# Reading the interface of a minibinder for an SCP domain

The target, an SCP domain-containing protein from Simonsiella muelleri: MNKSILLTIIALNLNVLMMPNAMAITLPFKFAKPTNPQEMLNLINQARSQARKCGSQYMPAVQPLKWNLILERTAQAHANDMAQNNYFQHNSKDGRTSHDRMQQAGYTMQNRLFMTAENIAAGDESASQVIESWLSSPEHCKNLMTPELTEVGMAVASKMGTEYTNYWVQNFGTR

The starting minibinder: MRDLLDRLLRMARDYLEDADDDSDVTPVAGRDDGRRIFHISFSSDDDDDKLGASVTFVLDDDDDD

Computed backbone of the complex, before any changes:
């Protein structure tokens, strides 16, 4: 075995590991832990069972949400789209809003005043982490704690090589 | 009808009052199939922000648009 080749391999590996901060690379997120609908619903409803402040606004404890398969499918489709096409925004690239996507999937109004909402996040590696992140933000916390919302669906999609790896979508509605 | 519109406006105000001063707030008003739609998106001015929120209110006032 050539000692010079072995030392070169070791030195190359150490140099890669010890690169200066001027060339620092942010490590990518790990893939999100597998999470099922019941686990996500339980986390959401545990948060809703406790009074809390969303920013400066007091939000009382509220009724549990019911899981809705149309909202779940809609959330999964947008999460997949963001991950596959490496983007992070509420509107699809074709201009559809979250509300448009929910309606097109079959989630339609039943009352004269109808409400839908969406929370999105990127990077978080578990459902509990992402829900904590949303609860720490006033606008997202309000979506989670608003008594007028009665149904929810939530999903994640993951793709290596995208900016954030994990893309979370939480869709809410009233029916 | 005024009661439903007042509820819509109050809910929208509650979302807007605590919005982060650095958040881009994009309200959009319009109509879809004779209904009023009010959509609010919240996004950070910071491109590194990993969160987004939106809310949509729909009011059916088709009787006398």
């Amino acid at each position: 075995m050539n000692k010079s080749i072995l030392l070169t391999i070791i030195a190359l590996n150490l140099n890669v590991l010890m690169m200066p901060n001027a060339m620092a690379i942010t490590l990518p997120f790990k893939f999100a832990k597998p999470t099922n609908p019941q686990e996500m619903l339980n986390l959401i409803n545990q948060a809703r069972s406790q009074a809390r402040k969303c920013g400066s606004q007091y939000m009382p404890a509220v009724q549990p949400l019911k899981w809705n398969l149309i909202l779940e499918r809609t959330a999964q489709a947008h999460a997949n789209d963001m991950a596959q096409n490496n983007y992070f925004q509420h509107n699809s690239k074709d201009g559809r809003t979250s509300h448009d996507r929910m309606q097109q999937a079959g989630y339609t109004m039943q009352n004269r005043l109808f409400m839908t909402a969406e929370n999105i996040a990127a990077g978080d590696e578990s459902a509990s982490q992402v829900i904590e992140s949303w609860l720490s933000s006033p606008e997202h916390c309000k979506n989670l704690m608003t008594p007028e919302l009665t149904e929810v669906g939530m999903a994640v999609a993951s793709k290596m090589g995208t900016e954030y790896t994990n893309y979370w979508v939480q869709n809410f509605g009233t029916r | 009808m005024r009661d439903l519109l007042d509820r819509l406006l109050r809910m929208a105000r509650d979302y807007l009052e605590d919005a982060d001063d650095d958040s881009d707030v994009t309200p959009v008003a319009g109509r879809d199939d004779g209904r009023r739609i009010f959509h609010i998106s919240f996004s950070s001015d910071d491109d590194d922000d990993k969160l987004g929120a939106s809310v949509t209110f729909v009011l059916d006032d088709d009787d006398d648009d």

The binder's third strand pairs with the target along Phe114 to Ala122, near His90 and His140. Its helix lies across the target's Leu113, Met115, Lys142 and Glu148, and its other strands reach Met109 and Glu139.

Every structure and binding outcome here comes from computation, with no experimental data behind it. Each step makes one or more swaps in the baseline, the best design so far.

## Step 1: p.Phe42Pro

Phe42, in the binder's second strand, rests against the target's Glu139. After p.Phe42Pro, predicted affinity is far lower, and no reliable bound structure emerges. Proline removes both the aromatic ring and a backbone NH, so the strand itself may suffer.

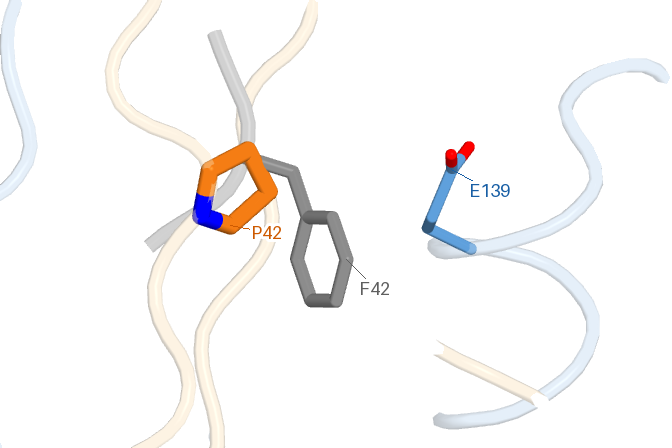
Here is p.Phe42Pro beside Glu139, with the old side chain gray, the new one orange and the target blue. The close-ups each come from a single predicted structure, whose polar contacts are dashed; the text goes by what most predictions agree on, which may be fewer bonds.

## Step 2: p.Asp60Pro

Asp60, in the loop after the third strand, touches the target's Met109 and makes backbone hydrogen bonds with Arg112. With p.Asp60Pro on the binder, predicted affinity rises, giving a new baseline.

Pro60 has no lasting target contact. The helix adjusts, with Leu4 taking over at the target's Leu113 and Met11 reaching Met115. Proline may usefully stiffen the strand's exit, though the contacts alone don't explain the gain.

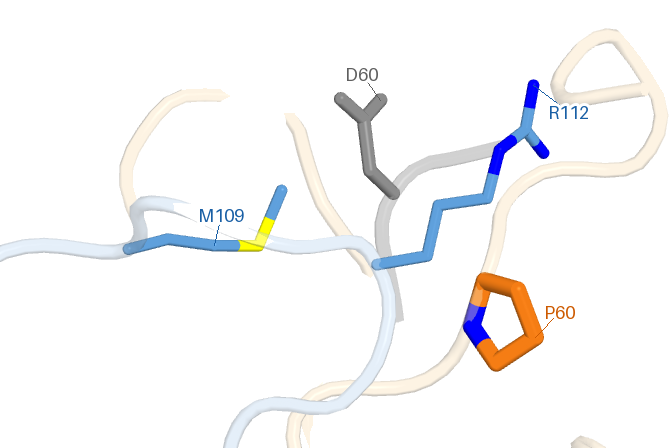
The p.Asp60Pro swap beside the target's Met109 and Arg112.

## Step 3: p.Asp20Arg + p.Ala53His

The binder's loop residue Asp20 grazes Glu139, while Ala53 in the third strand packs against Glu139 and His140. This variant is predicted to bind far more weakly, and cannot be placed with confidence. Histidine may be too bulky for alanine's spot, but the arginine could also contribute.

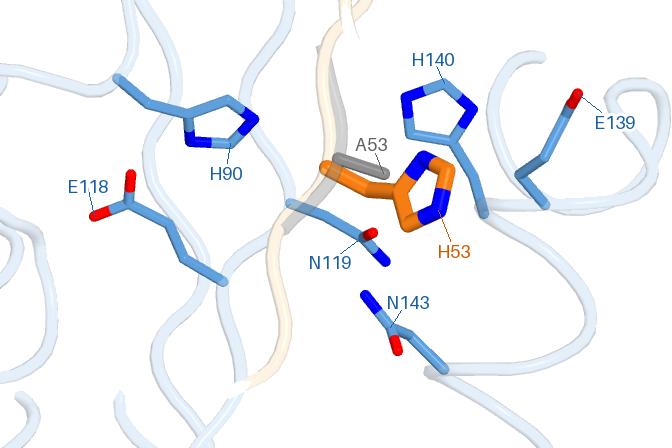
The p.Ala53His swap among target residues including His90, Glu139 and His140.

## Step 4: p.Arg35Pro

Arg35, in the binder's second strand, lies against the target's Met109. After p.Arg35Pro, modelled affinity is much lower. That contact disappears, as does the hydrogen bond from the binder's Asp32 to His99, suggesting that proline distorts this part of the sheet.

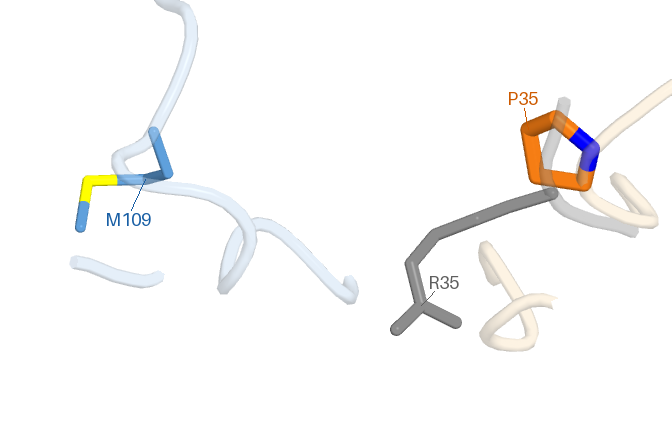
The p.Arg35Pro swap next to the target's Met109.

## Step 5: p.Phe42Ser + p.Val55Ile

The binder's Phe42 covers Glu139, and its third-strand Val55 sits on Ala117. With both swaps, computed affinity drops sharply. Ile55 keeps the Ala117 contact, but Ser42 only brushes the target, and the salt bridge from the binder's Arg7 to Glu148 goes. Losing the ring is the likelier cause, given step 1.

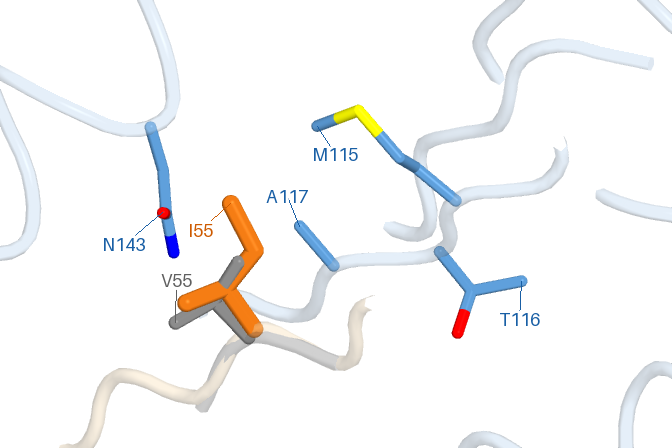
The p.Val55Ile swap near the target's Met115, Thr116, Ala117 and Asn143.

## Step 6: p.Tyr15Gln + p.Gly52Ser

Tyr15, on the binder's helix, packs against Lys142 and hydrogen-bonds to Asn143 and Thr146. Gly52, in its third strand, makes backbone bonds to Ile120 and His140. The pair gives a much weaker predicted binder.

Ser52 adds bonds to His90, but Gln15 hardly reaches the target, and the binder's Asp18 loses its bonds to the target's Ser56. Glutamine probably cannot replace tyrosine's broad ring, though the swaps are not separated here.

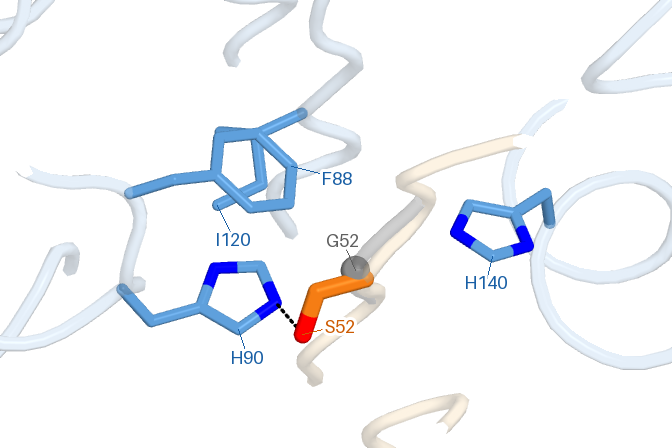
The p.Gly52Ser swap among the target's Phe88, His90, Ile120 and His140.

## Step 7: p.Met11Gln + p.Asp18Ser

On the binder's helix, Met11 contacts Met115 and Glu148, while Asp18 hydrogen-bonds to the target's Ser56 and forms a salt bridge with Lys142. After these swaps, predicted affinity is lower. Gln11 bonds to Glu148 but leaves Met115, and the short, neutral Ser18 keeps neither the bonds nor the bridge. Either loss could matter.

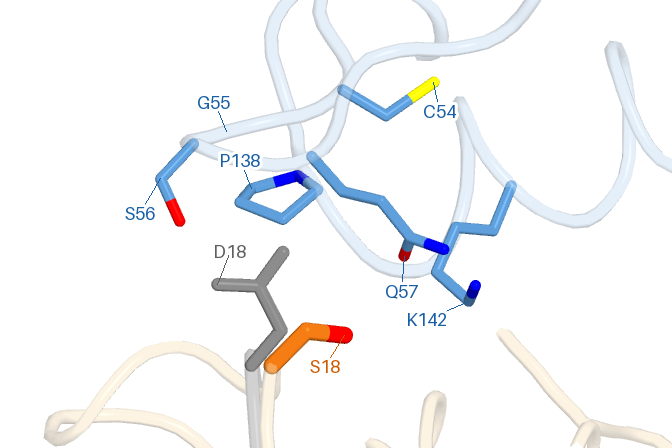
The p.Asp18Ser swap near target residues including Ser56, Gln57 and Lys142.

## Step 8: p.Arg7Ile

Arg7, on the binder's helix, forms a salt bridge with the target's Glu148. With p.Arg7Ile, modelled affinity falls steeply. Isoleucine finds no steady contact, which suggests that this position needs arginine's reach and positive charge.

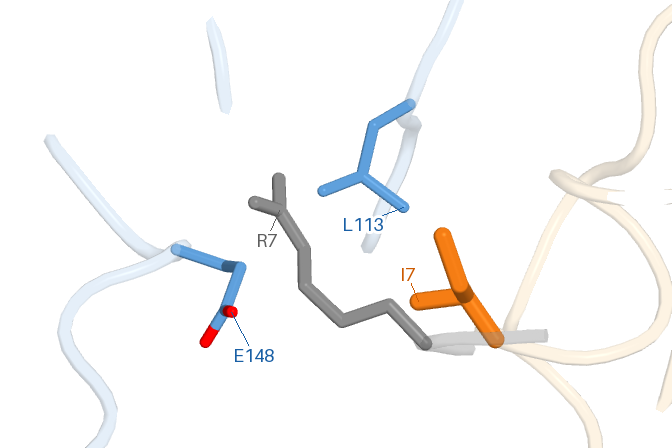
The p.Arg7Ile swap beside the target's Leu113 and Glu148.

## Step 9: p.Lys50Pro + p.Leu51Met

At the entrance to the binder's third strand, Lys50 makes a backbone bond with Ala122, and Leu51 nestles against Ala121, Ser133 and His140. This variant is a stronger predicted binder and becomes the baseline.

Pro50 keeps the backbone bond and packs against Phe88, Ala122 and Tyr164. Met51 keeps leucine's partners and also reaches Trp134. A rigid ring and a flexible nonpolar chain both plausibly suit these aromatic surroundings, so they share the credit.

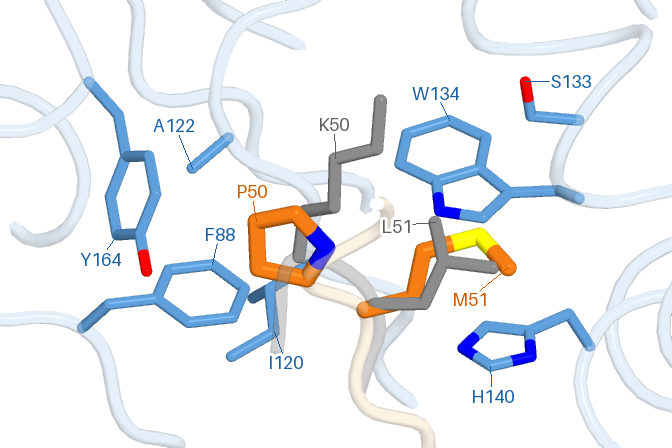
The p.Lys50Pro + p.Leu51Met swaps among target residues including Phe88, Ala122, Trp134 and Tyr164.

## Step 10: p.Gly52Ser + p.Leu59Ile

The binder's Gly52 bonds to Ile120 and His140, while its loop residue Leu59 has no steady partner. After these swaps, computed affinity is lower. Ser52 again engages His90 and Ile59 stays clear of the target, but the binder's Leu4 and Leu8 lose contacts. Serine may be nudging the whole binder.

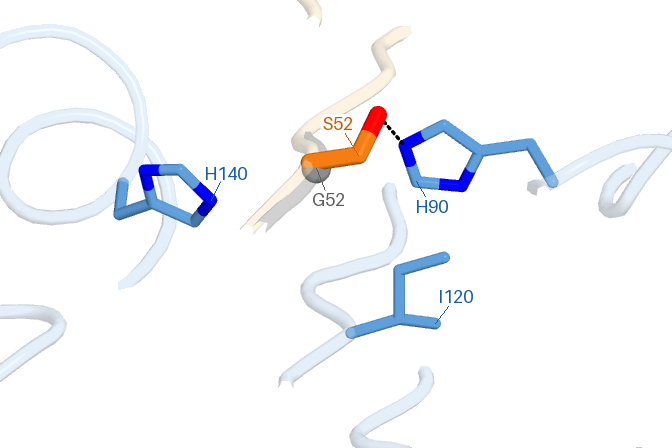
The p.Gly52Ser swap beside the target's His90, Ile120 and His140.

## Step 11: p.Ser23Ile + p.Asp61Ile

Ser23, in the binder's first strand, hydrogen-bonds to Glu139, and its Asp61 makes no regular contact. With both changed to isoleucine, predicted affinity decreases. Ile23 only skims Glu139, the binder's Asp20 loses its backbone bond there, and Ile61 gains nothing. Removing a hydroxyl beside a carboxylate is a plausible cost.

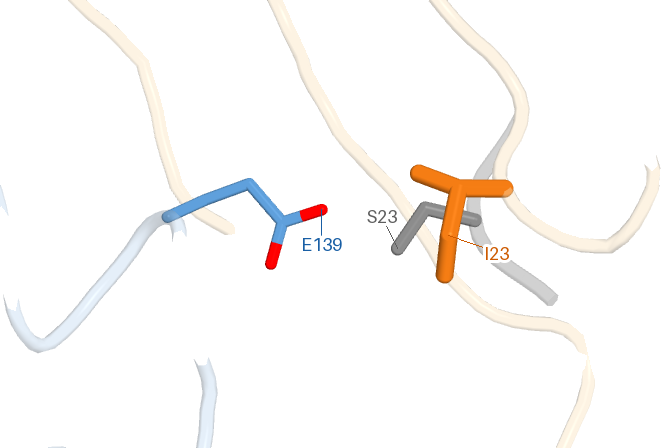
The p.Ser23Ile swap next to the target's Glu139.

## Step 12: p.Ser41Gln + p.Pro60Asp

Neither Ser41, in the binder's second strand, nor its loop residue Pro60 holds on to the target. This variant is expected to bind more weakly. Gln41 reaches His90 and Asn91, and Asp60 regains its bonds to Arg112, yet the binder's Leu8 and Met11 leave Met115. That fits the preference for proline in step 2, although Gln41 may contribute.

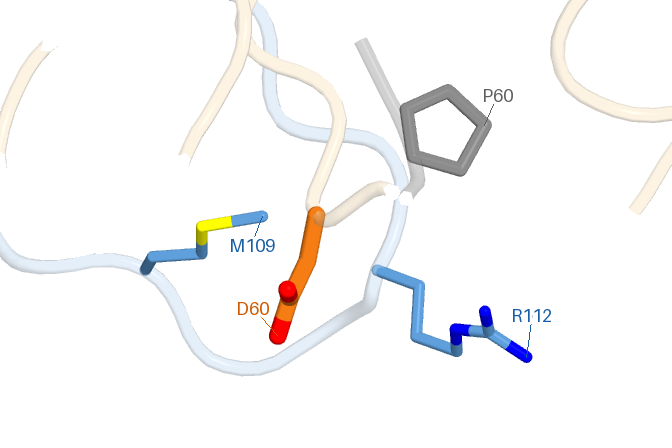
The p.Pro60Asp swap beside the target's Met109 and Arg112.

## Step 13: p.Tyr15Gln + p.Phe57Leu

The binder's Tyr15 engages Lys142 and Asn143, and its third-strand Phe57 lies on Met115. After these swaps, modelled affinity is far lower. Gln15 touches Glu139 instead, Leu57 only grazes the target, and the helix contacts rearrange. Both rings may help seat the helix.

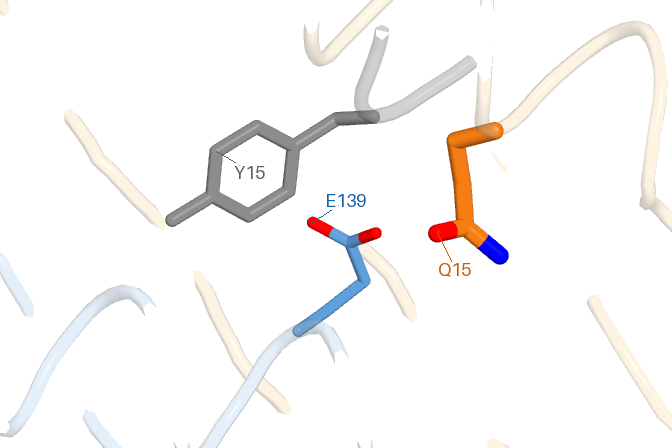
The p.Tyr15Gln swap near the target's Glu139, with the old binder laid onto the new pose.

## Step 14: p.Gly52Ser

The binder's Gly52 meets Ile120 and His140 through its backbone. With p.Gly52Ser alone, predicted affinity decreases. Serine keeps those bonds and adds others to His90, but the binder's Leu4 and Leu8 move from Arg112, Leu113 and Met115 to Phe114. Even a small side chain seems to shift the fit, outweighing its new bonds.

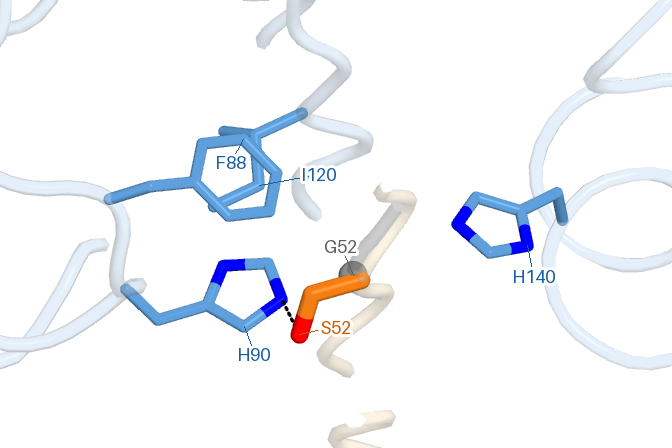
The lone p.Gly52Ser swap among the target's Phe88, His90, Ile120 and His140.

## Step 15: p.Asp22Ser + p.Phe42Leu

The binder's loop residue Asp22 has no steady partner, while its Phe42 lies against Glu139. This variant is a far weaker predicted binder. Ser22 stays unengaged and Leu42 still touches Glu139, but the binder's Tyr15 loses Lys142 and Asn143. Phenylalanine may also support neighboring binder residues, though p.Asp22Ser cannot be ruled out.

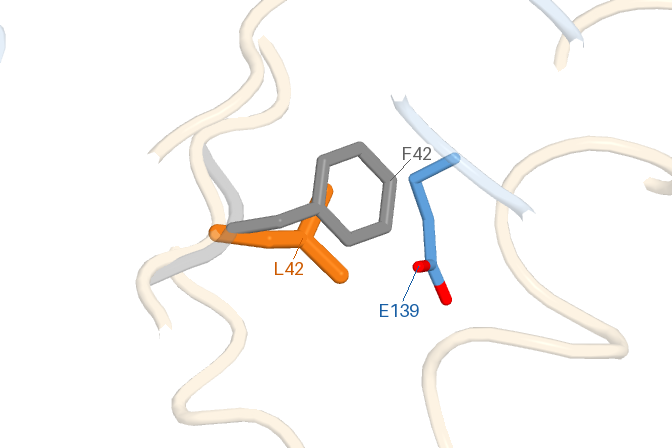
The p.Phe42Leu swap beside the target's Glu139.

## Step 16: p.Asp14Gly + p.Gly52Ser

Asp14, on the binder's helix, touches the target's Gln57, and the binder's Gly52 pairs with Ile120. After these swaps, computed affinity is lower. Gly14 makes a backbone bond to Lys142, Ser52 bonds to His90, and the binder's Leu8 again leaves Met115. The serine could account for this result by itself.

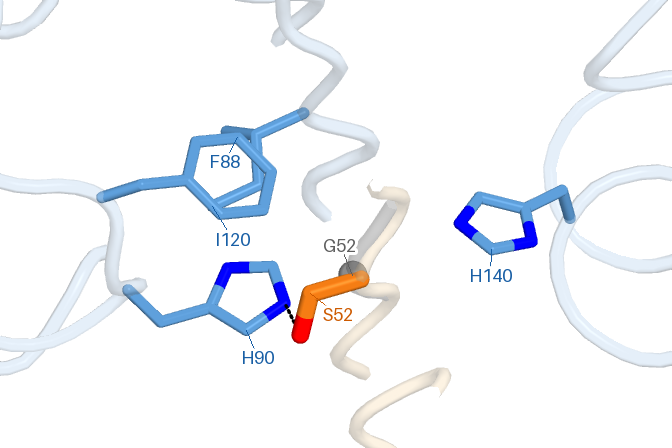
The p.Gly52Ser swap with the target's Phe88, His90, Ile120 and His140 around it.

## Step 17: p.Asp47Pro + p.Val55Ile

The binder's loop residue Asp47 brushes Tyr164, and its Val55 rests on Ala117. With both swaps, predicted affinity roughly matches the baseline, which stays unchanged. Pro47 gains a backbone bond to Tyr164, and Ile55 still sits on Ala117. Isoleucine appears tolerated, pointing further toward p.Phe42Ser as the problem in step 5.

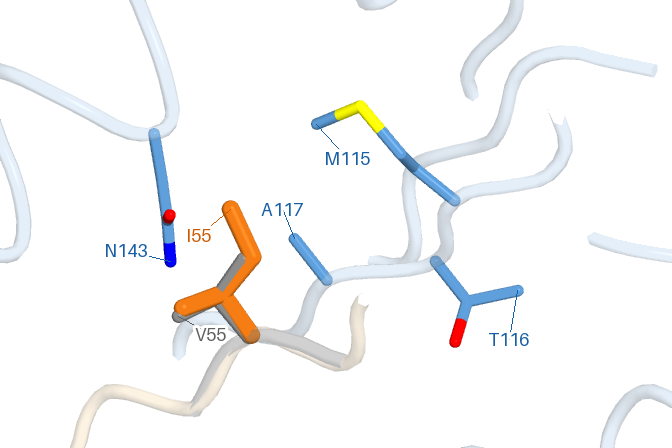
The p.Val55Ile swap alongside the target's Met115, Thr116, Ala117 and Asn143.

## Step 18: p.Asp18Glu + p.Phe57Tyr

The binder's Asp18 ties into the target's Ser56 and Lys142, and the binder's Phe57 packs against Met115. This variant is predicted to bind much more weakly. Glu18 loses those partners and ends up near the like-charged Glu139, while Tyr57 moves to Leu113. Either the longer acid or the added hydroxyl could upset a close fit.

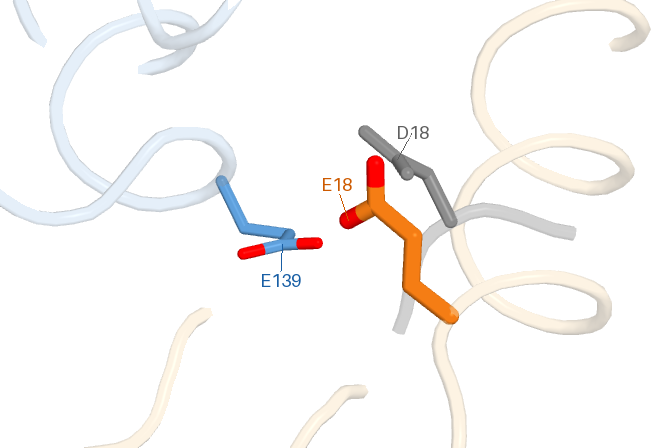
The p.Asp18Glu swap near the target's Glu139, with the old binder overlaid on the new pose.

## Step 19: p.Met51Ile + p.Gly52Ser

The binder's Met51 contacts Ala121, Ser133, Trp134 and His140, and its Gly52 bonds to Ile120 and His140. After these swaps, modelled affinity is far lower. Ile51 loses Ser133, while Ser52 presses against Phe88 and His90. The drop exceeds that for serine alone, suggesting that branched isoleucine fits poorly, at least beside Ser52.

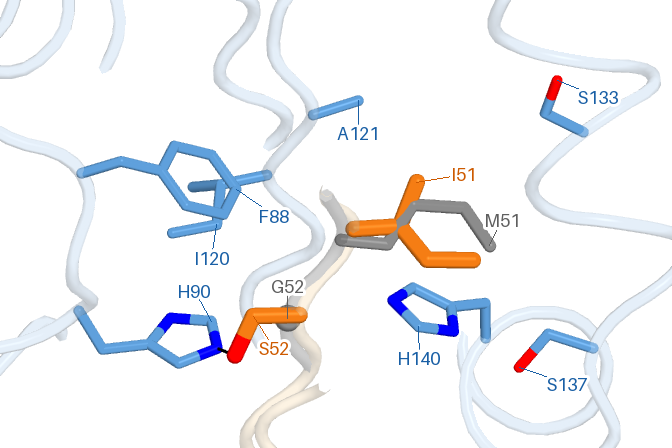
The p.Met51Ile + p.Gly52Ser swaps among target residues including Phe88, His90, Ser133 and His140.

## The best design

The best design carries p.Lys50Pro + p.Leu51Met + p.Asp60Pro. It has a confidently modelled interface and is predicted to bind far better than the start.

Its sequence: MRDLLDRLLRMARDYLEDADDDSDVTPVAGRDDGRRIFHISFSSDDDDDPMGASVTFVLPDDDDD

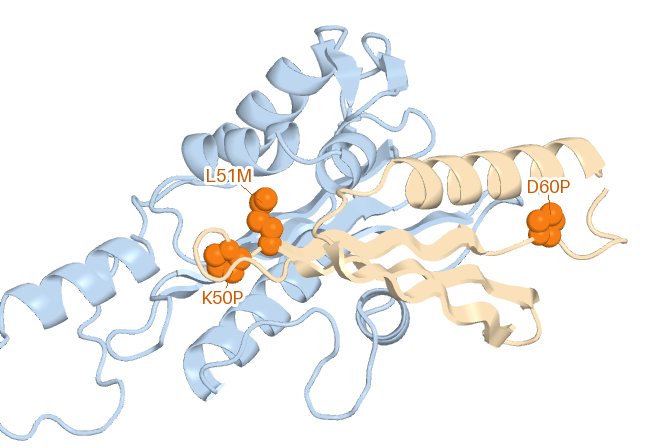
The final complex, with the target pale blue, the binder pale orange and the changed side chains as orange spheres.

## What this target wants

The predictions favor a binder strand, residues 50 to 58, paired with the target from Ala122 back to Phe114. Pro50 and Met51 together suit the aromatic patch at one end, and Pro60 is preferred beyond the other. Between them, the favored binder residues are glycine at 52, probably a small residue at 53, valine or isoleucine at 55 and phenylalanine at 57.

On the binder's helix, they favor Arg7 opposite Glu148, nonpolar residues over Leu113 and Met115, Tyr15 against Lys142 and Asn143, and a short acid at 18 for the target's Ser56 and Lys142. Near Glu139, they favor the binder's Phe42 and Ser23. Several of these preferences rest on paired swaps and are less certain.

The changes to avoid are proline at binder positions 35 and 42, a nonpolar replacement for Arg7, and smaller substitutes for the aromatic rings. Extra hydrogen bonds deserve caution too: Ser52 adds them every time, yet every design carrying it is predicted to bind more weakly.